Side-chain swaps in a minibinder against a TraB family protein

The target is a TraB family protein from Bacillales, possibly a single domain of it.

Target sequence: MLNIKPTIFILGTDHFSGHDNGDMFQSEKQDMLSNRKQNEIKEVIACLKKFEPTKVALEYPQELQSDLNERYVSYLNKDYTLTINEFDQIGLRLAKECKHNQVYAVDWNKDQKDIPDMSKWKDTDLFKEVTKIGEDLLYATNTYKQNHSLKDFLLWLNQTPNILKNQEIYMKLALVGNENNPDGATWTAKYWYYRNMLIYKNLVNLIDNKEERIFVLYGFGHLHLLLQFLRESGIFDVKVASDYLS

Starting binder: FLFFFLLLQLSAPLRDIAFDLIDKFKEAKKKGKDDTEPVFESIKKLAKHYKRFSSFFSFLLESLRKQS

Predicted structure:
Amino acid sequence: MLNIKPTIFILGTDHFSGHDNGDMFQSEKQDMLSNRKQNEIKEVIACLKKFEPTKVALEYPQELQSDLNERYVSYLNKDYTLTINEFDQIGLRLAKECKHNQVYAVDWNKDQKDIPDMSKWKDTDLFKEVTKIGEDLLYATNTYKQNHSLKDFLLWLNQTPNILKNQEIYMKLALVGNENNPDGATWTAKYWYYRNMLIYKNLVNLIDNKEERIFVLYGFGHLHLLLQFLRESGIFDVKVASDYLS
Amino acid sequence: FLFFFLLLQLSAPLRDIAFDLIDKFKEAKKKGKDDTEPVFESIKKLAKHYKRFSSFFSFLLESLRKQS
């Protein structure tokens, strides 16, 4: 007897704006609206369409579902020009090509009490070490992006070594503080893990039947925890970038 | 790094607003410093309104003032 499960395909992305380079004031090197970049986005969408999604889920707060759908409907009616961001350029375009009536907001990021402010850690030795690791990761990511097609970049970004390297940053941040004030562990457990657990819950709530095929586009930093929760749940058959972008 | 890491913690609407303000600053800087003050005022209001992210918006404001 086949054990039929809904399928979920989660794709991590970086932000398409030039601000992703770690230098928010650097002149844009490439325009995501150029003909060449638009053709690269079309190539990615063609690959993603082979997943045959029944729902497209995006990194928007769930409470703004109506605003997201108004944007999508306006796009369908040619009353909205897509911005450069990845949720417009990949998410809305994929949903349109699959003839979906709506897209889904699944992010949770509400205010919480007693979450430490990590910006106060900037001068600690441990945070400086984390910063160096993060800068090396950003440099490698931007170098790969500059030298490869968008499809190959997204495939590379979503491979296990990159997912694990990004997660190491959060694990090192968890070590910030001391026995009396373990602020790093508090931030990681009470904010970062909790937020990703609630995103997971919102993804499960999208299931209307066991034939659902949910495509999820999310910031790459979430991928480790979301994959962990999705795989541990036993609810989904989980697909990743190597299944569709190779 | 710290700026982009903090950006990833924002909700999508706040992240979009932060990027929009950075873009408005870049355009205003081309025209002269009198045109950048409305951007700085918007950032100050966001820092007061969103207590959880006030340090982020204060950092953004400081960074943009260094570039003006």

All structures and changes in binding here are computed predictions, and none has been checked by experiment.

The first mutant is Phe5Asp + Phe53Tyr. Phe5, in the binder's first helix, sits against the target's Met118, Ile169, Tyr170, Leu173 and Trp187, while loop residue Phe53 grazes target Asn109. The modelled interface deteriorates, leaving the starting design as the incumbent. The mutant cannot be placed reliably on the target. Putting a carboxylate in a greasy pocket is the likely problem, though neither swap is tested alone.

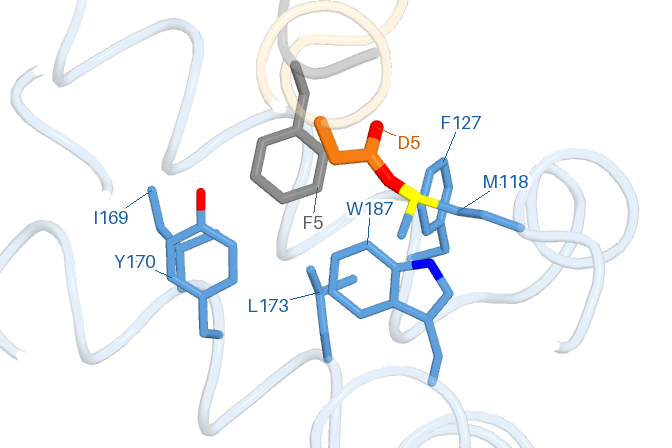
Phe5Asp, with the old side chain gray, the new one orange, and target Met118, Phe127, Ile169, Tyr170, Leu173 and Trp187 blue. Here and below, any dashes link polar atoms that lie close in one sampled model; some don't hold up in repeat predictions, and the text doesn't count them.

Leu6Val shortens a first-helix residue resting on target Met118. Predicted binding is about the same, and the incumbent stays. Val6 has no steady partner, but binder Leu2 picks up Met118, which may compensate.

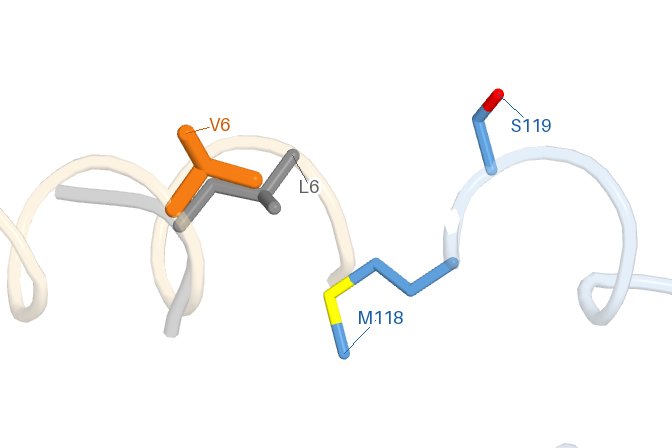
Leu6Val beside target Met118 and Ser119.

In the second helix, Ile22Ala trims a side chain lying against target His19. The modelled interface holds level, so Ile22 remains. Alanine loses the contact, suggesting that it contributes little.

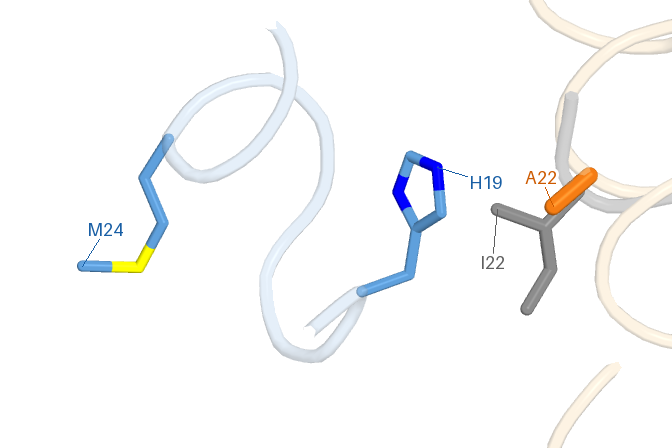
Ile22Ala with target His19 and Met24.

Asp16Glu + Ser63Lys lengthens two residues that only skim the target: Asp16 in the second helix, near Tyr60, Arg71 and Asn85, and Ser63 in the fourth, near Met24 and Phe25. This mutant is expected to be a stronger binder and becomes the incumbent. Glu16 forms a salt bridge with target Arg71 and a hydrogen bond with Asn85, while Lys63 lies along target Met24. Extra reach plausibly helps, but either swap could be responsible.

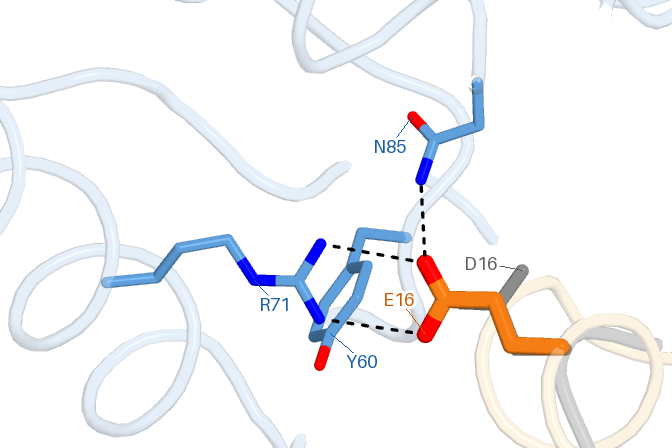
Asp16Glu facing target Tyr60, Arg71 and Asn85.

Phe3Leu + Glu16Met replaces a first-helix ring touching target Met24 and the glutamate paired with target Arg71 and Asn85. Expected binding hardly moves, and neither swap is kept. Leu3 contacts target Met24 and Phe25, and Met16 leans on Asn85. Either the salt bridge is dispensable or new contacts offset its loss.

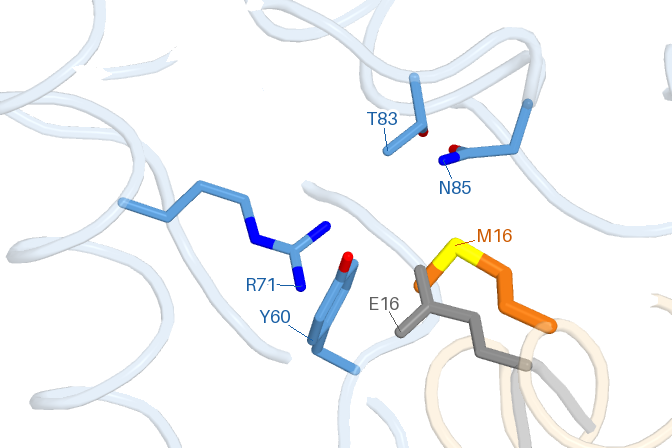
Glu16Met with target Tyr60, Arg71, Thr83 and Asn85.

Leu8Gln puts an amide where the first helix brushes target His15 and Arg195. The modelled interface improves, and Gln8 is carried forward. It makes only glancing contact with target Tyr170, Arg195, Gly221 and His222, which does not explain the gain.

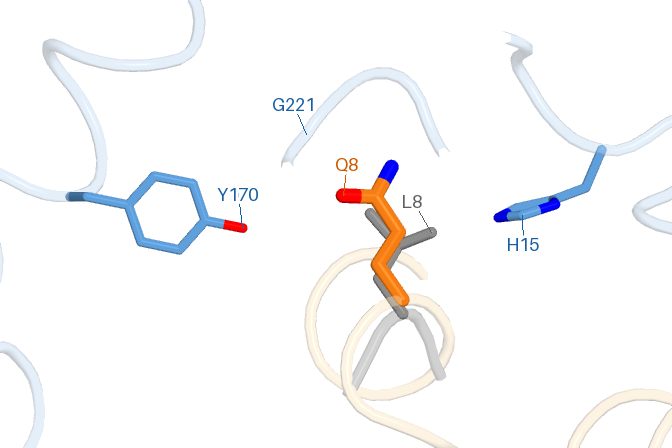
Leu8Gln near target His15, Tyr170 and Gly221.

Leu6Pro + Lys63Trp changes the residues touching target Met118 and Met24, respectively. Predicted binding is comparable to the incumbent's, so both swaps are dropped. Neither new side chain holds a steady contact, and the binder shifts, letting its Gln8 hydrogen-bond to target Asn166 and His222. These gains may balance the lost packing.

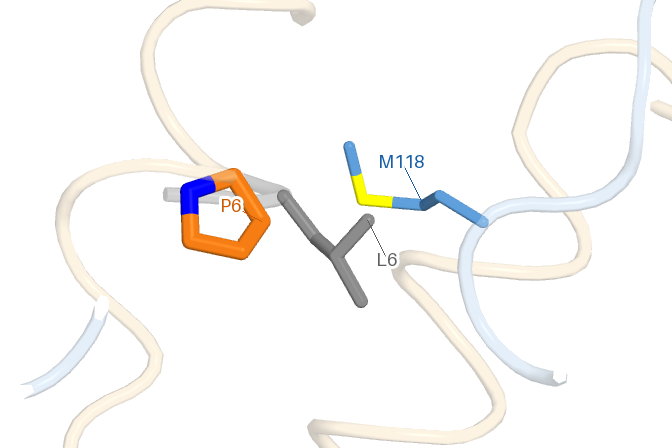
Leu6Pro next to target Met118.

Phe5Leu puts a smaller hydrophobe in place of the ring held by target Met118, Ile169, Tyr170, Leu173 and Trp187. The result is expected to be a stronger binder and takes over as incumbent. Leu5 nestles against target Met118, Phe127 and Leu173, while binder Phe1 gains target Leu138 and binder Leu2 gains Met118 and Ser119. Leucine probably keeps the pocket nonpolar while letting its neighbors settle closer.

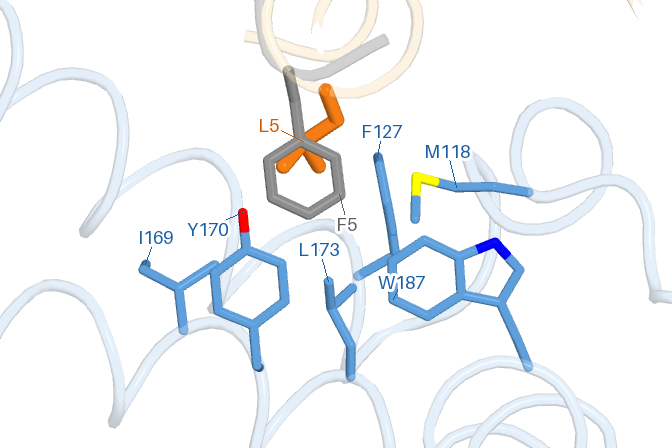
Phe5Leu among target Met118, Phe127, Ile169, Tyr170, Leu173 and Trp187.

Phe4Tyr adds a hydroxyl to a first-helix ring contacting target Asp20 and Leu138. The modelled interface is essentially unchanged, and Phe4 stays. Tyrosine keeps the same partners, with no apparent use for its hydroxyl.

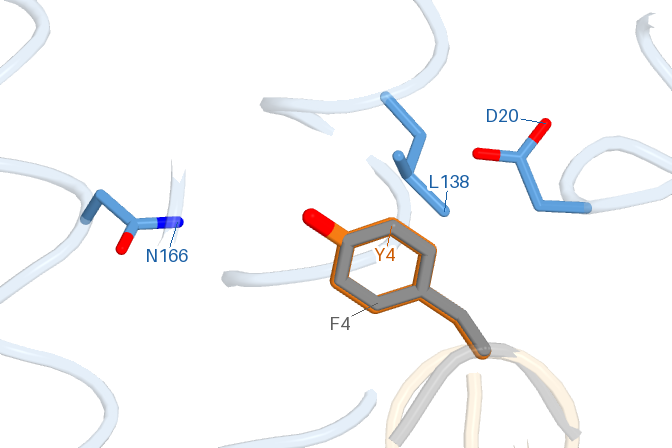
Phe4Tyr with target Asp20, Leu138 and Asn166.

In the fourth helix, Leu64Phe enlarges a residue just within reach of target Met24. A weaker binder is expected, so the swap is discarded. The ring meets target Phe25, but binder Gln8 loses a hydrogen bond it makes to target Tyr170 in the incumbent. Bulk here may disturb the seating elsewhere.

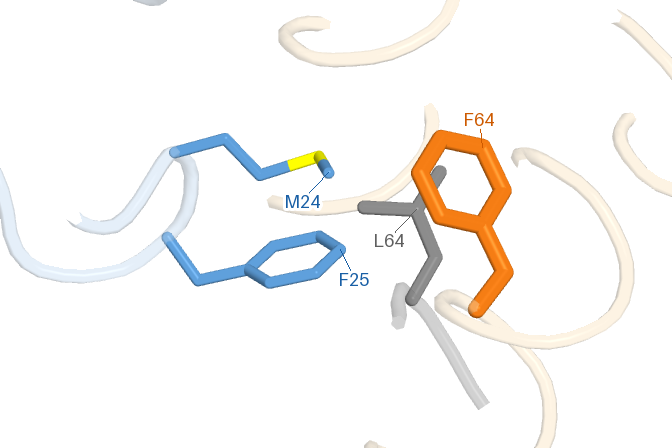
Leu64Phe beside target Met24 and Phe25.

Phe19Asp exchanges a second-helix ring covering target His15, Ser17 and His19 for a small acid. The modelled interface deteriorates, and the incumbent stands. Asp19 hydrogen-bonds to all three, but binder Gln8 loses its backbone bond to target Arg195, and binder Arg52 its salt bridge to target Asp111. The new bonds may not repay those losses and the missing ring.

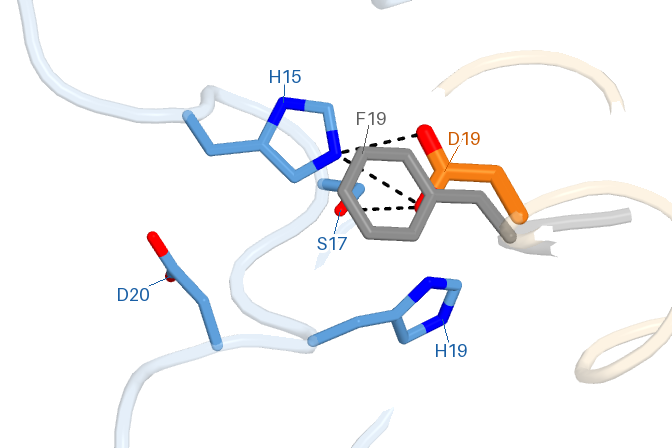
Phe19Asp facing target His15, Ser17, His19 and Asp20.

Leu7Trp + Phe19Asp removes that ring from the histidines again and also enlarges Leu7, a first-helix residue touching target Asp20. The modelled interface improves, and both swaps join the incumbent. Trp7 spreads over target His15, His19 and Asp20, while Asp19 makes the same hydrogen bonds as before. Since Asp19 alone is unfavorable, Trp7 makes the difference, probably by restoring aromatic cover over the histidines. Whether Trp7 needs Asp19 is untested.

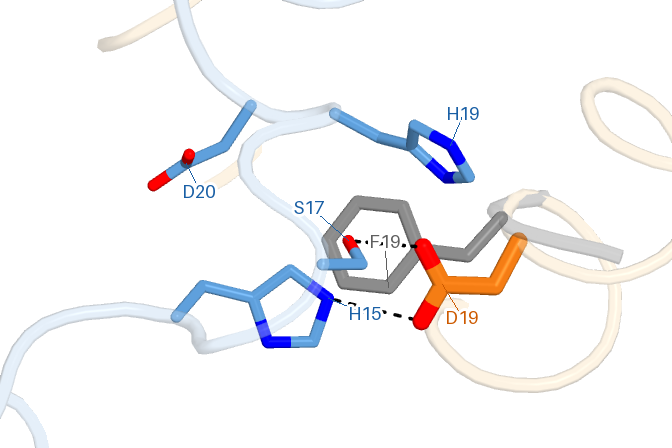
Phe19Asp in the double mutant, with target His15, Ser17, His19 and Asp20.

Gln9Arg + Leu10Phe alters the end of the first helix and the following loop. Gln9 lies against target Trp187 and Tyr191 and bonds through its backbone to Asn109, while Leu10 grazes target Asn109 and Arg195. This is expected to be a far weaker binder and is rejected. Arg9 makes backbone bonds to Asn109 and Tyr191 but loses the packing against both rings, and Phe10 hardly engages. A long, charged side chain may fit poorly there, although Phe10 could share the blame.

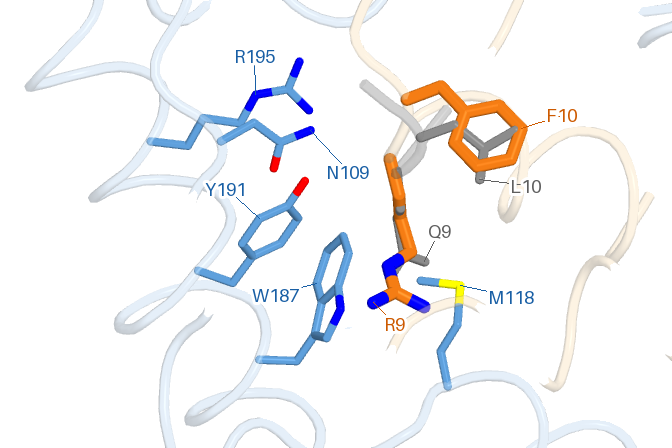
Gln9Arg + Leu10Phe near target Asn109, Met118, Trp187, Tyr191 and Arg195.

Gln9Thr shortens that same residue beside target Asn109, Trp187 and Tyr191. Predicted binding stays level, and Gln9 is retained. Threonine makes backbone bonds to Asn109 and Tyr191 and still rests on the Tyr191 ring, which appears sufficient.

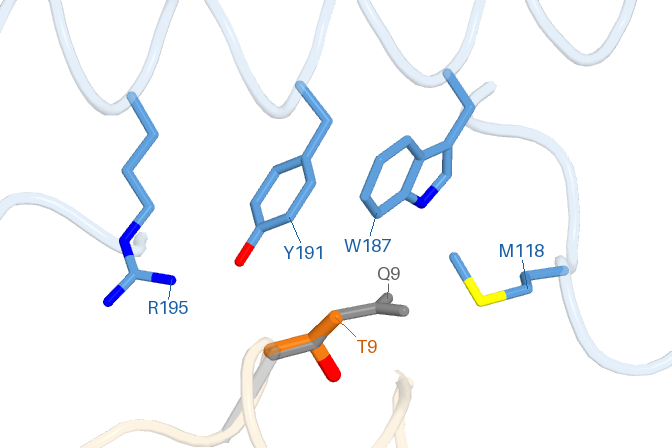
Gln9Thr with target Met118, Trp187, Tyr191 and Arg195.

Gln8Met replaces a residue that now hydrogen-bonds to target Asp20 and, through its backbone, to Arg195. The modelled interface neither improves nor deteriorates appreciably, so the incumbent holds. Met8 keeps the backbone bond and contacts target Tyr170, Trp187 and Trp192, seemingly an even trade of a polar bond for packing.

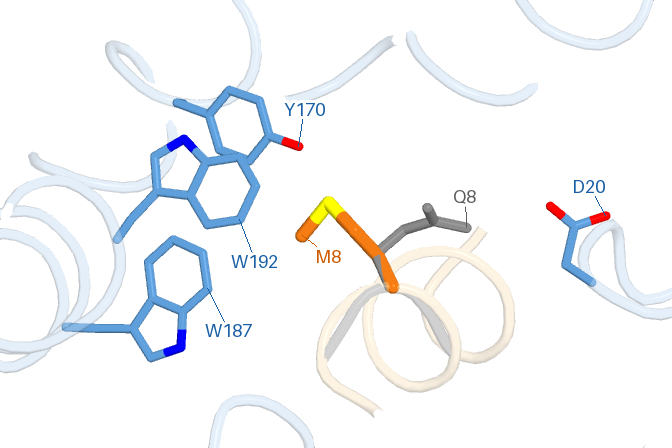
Gln8Met among target Asp20, Tyr170, Trp187 and Trp192.

The best design carries Phe5Leu + Leu7Trp + Leu8Gln + Asp16Glu + Phe19Asp + Ser63Lys. Its interface is confidently modelled, and it is expected to be a far stronger binder than the starting design.

Final binder: FLFFLLWQQLSAPLREIADDLIDKFKEAKKKGKDDTEPVFESIKKLAKHYKRFSSFFSFLLEKLRKQS

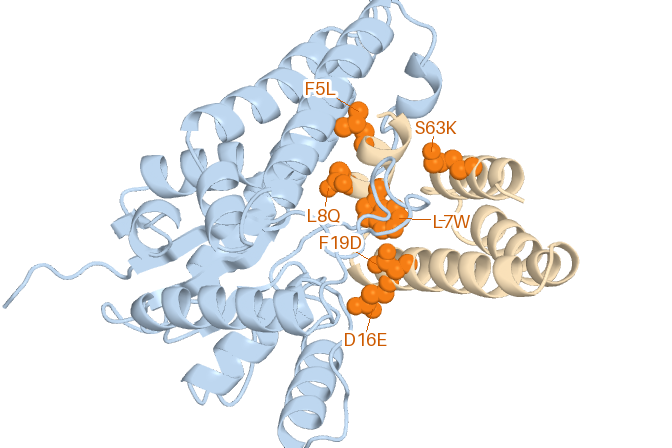
The final complex, with the target pale blue, the binder pale orange and the changed side chains as orange spheres.

The predictions favor a binder anchored by its N-terminal stretch. Phe1, Leu2 and Leu5 cover the target's nonpolar surface around Met118, Phe127, Ile169 and Leu173, with leucine preferred over phenylalanine at position 5. Binder position 8 takes glutamine or methionine, and position 9 a neutral glutamine or threonine against target Tyr191. Target His15 and His19 appear to want an aromatic partner, best supplied here by Trp7 with Asp19 hydrogen-bonding alongside. Longer side chains at binder positions 16 and 63 help as a pair, though neither charge looks essential, and positions 6 and 22 are tolerant. The predictions argue against Asp19 without Trp7 and phenylalanine at 64 and, on evidence from double swaps only, against aspartate at 5 and arginine at 9.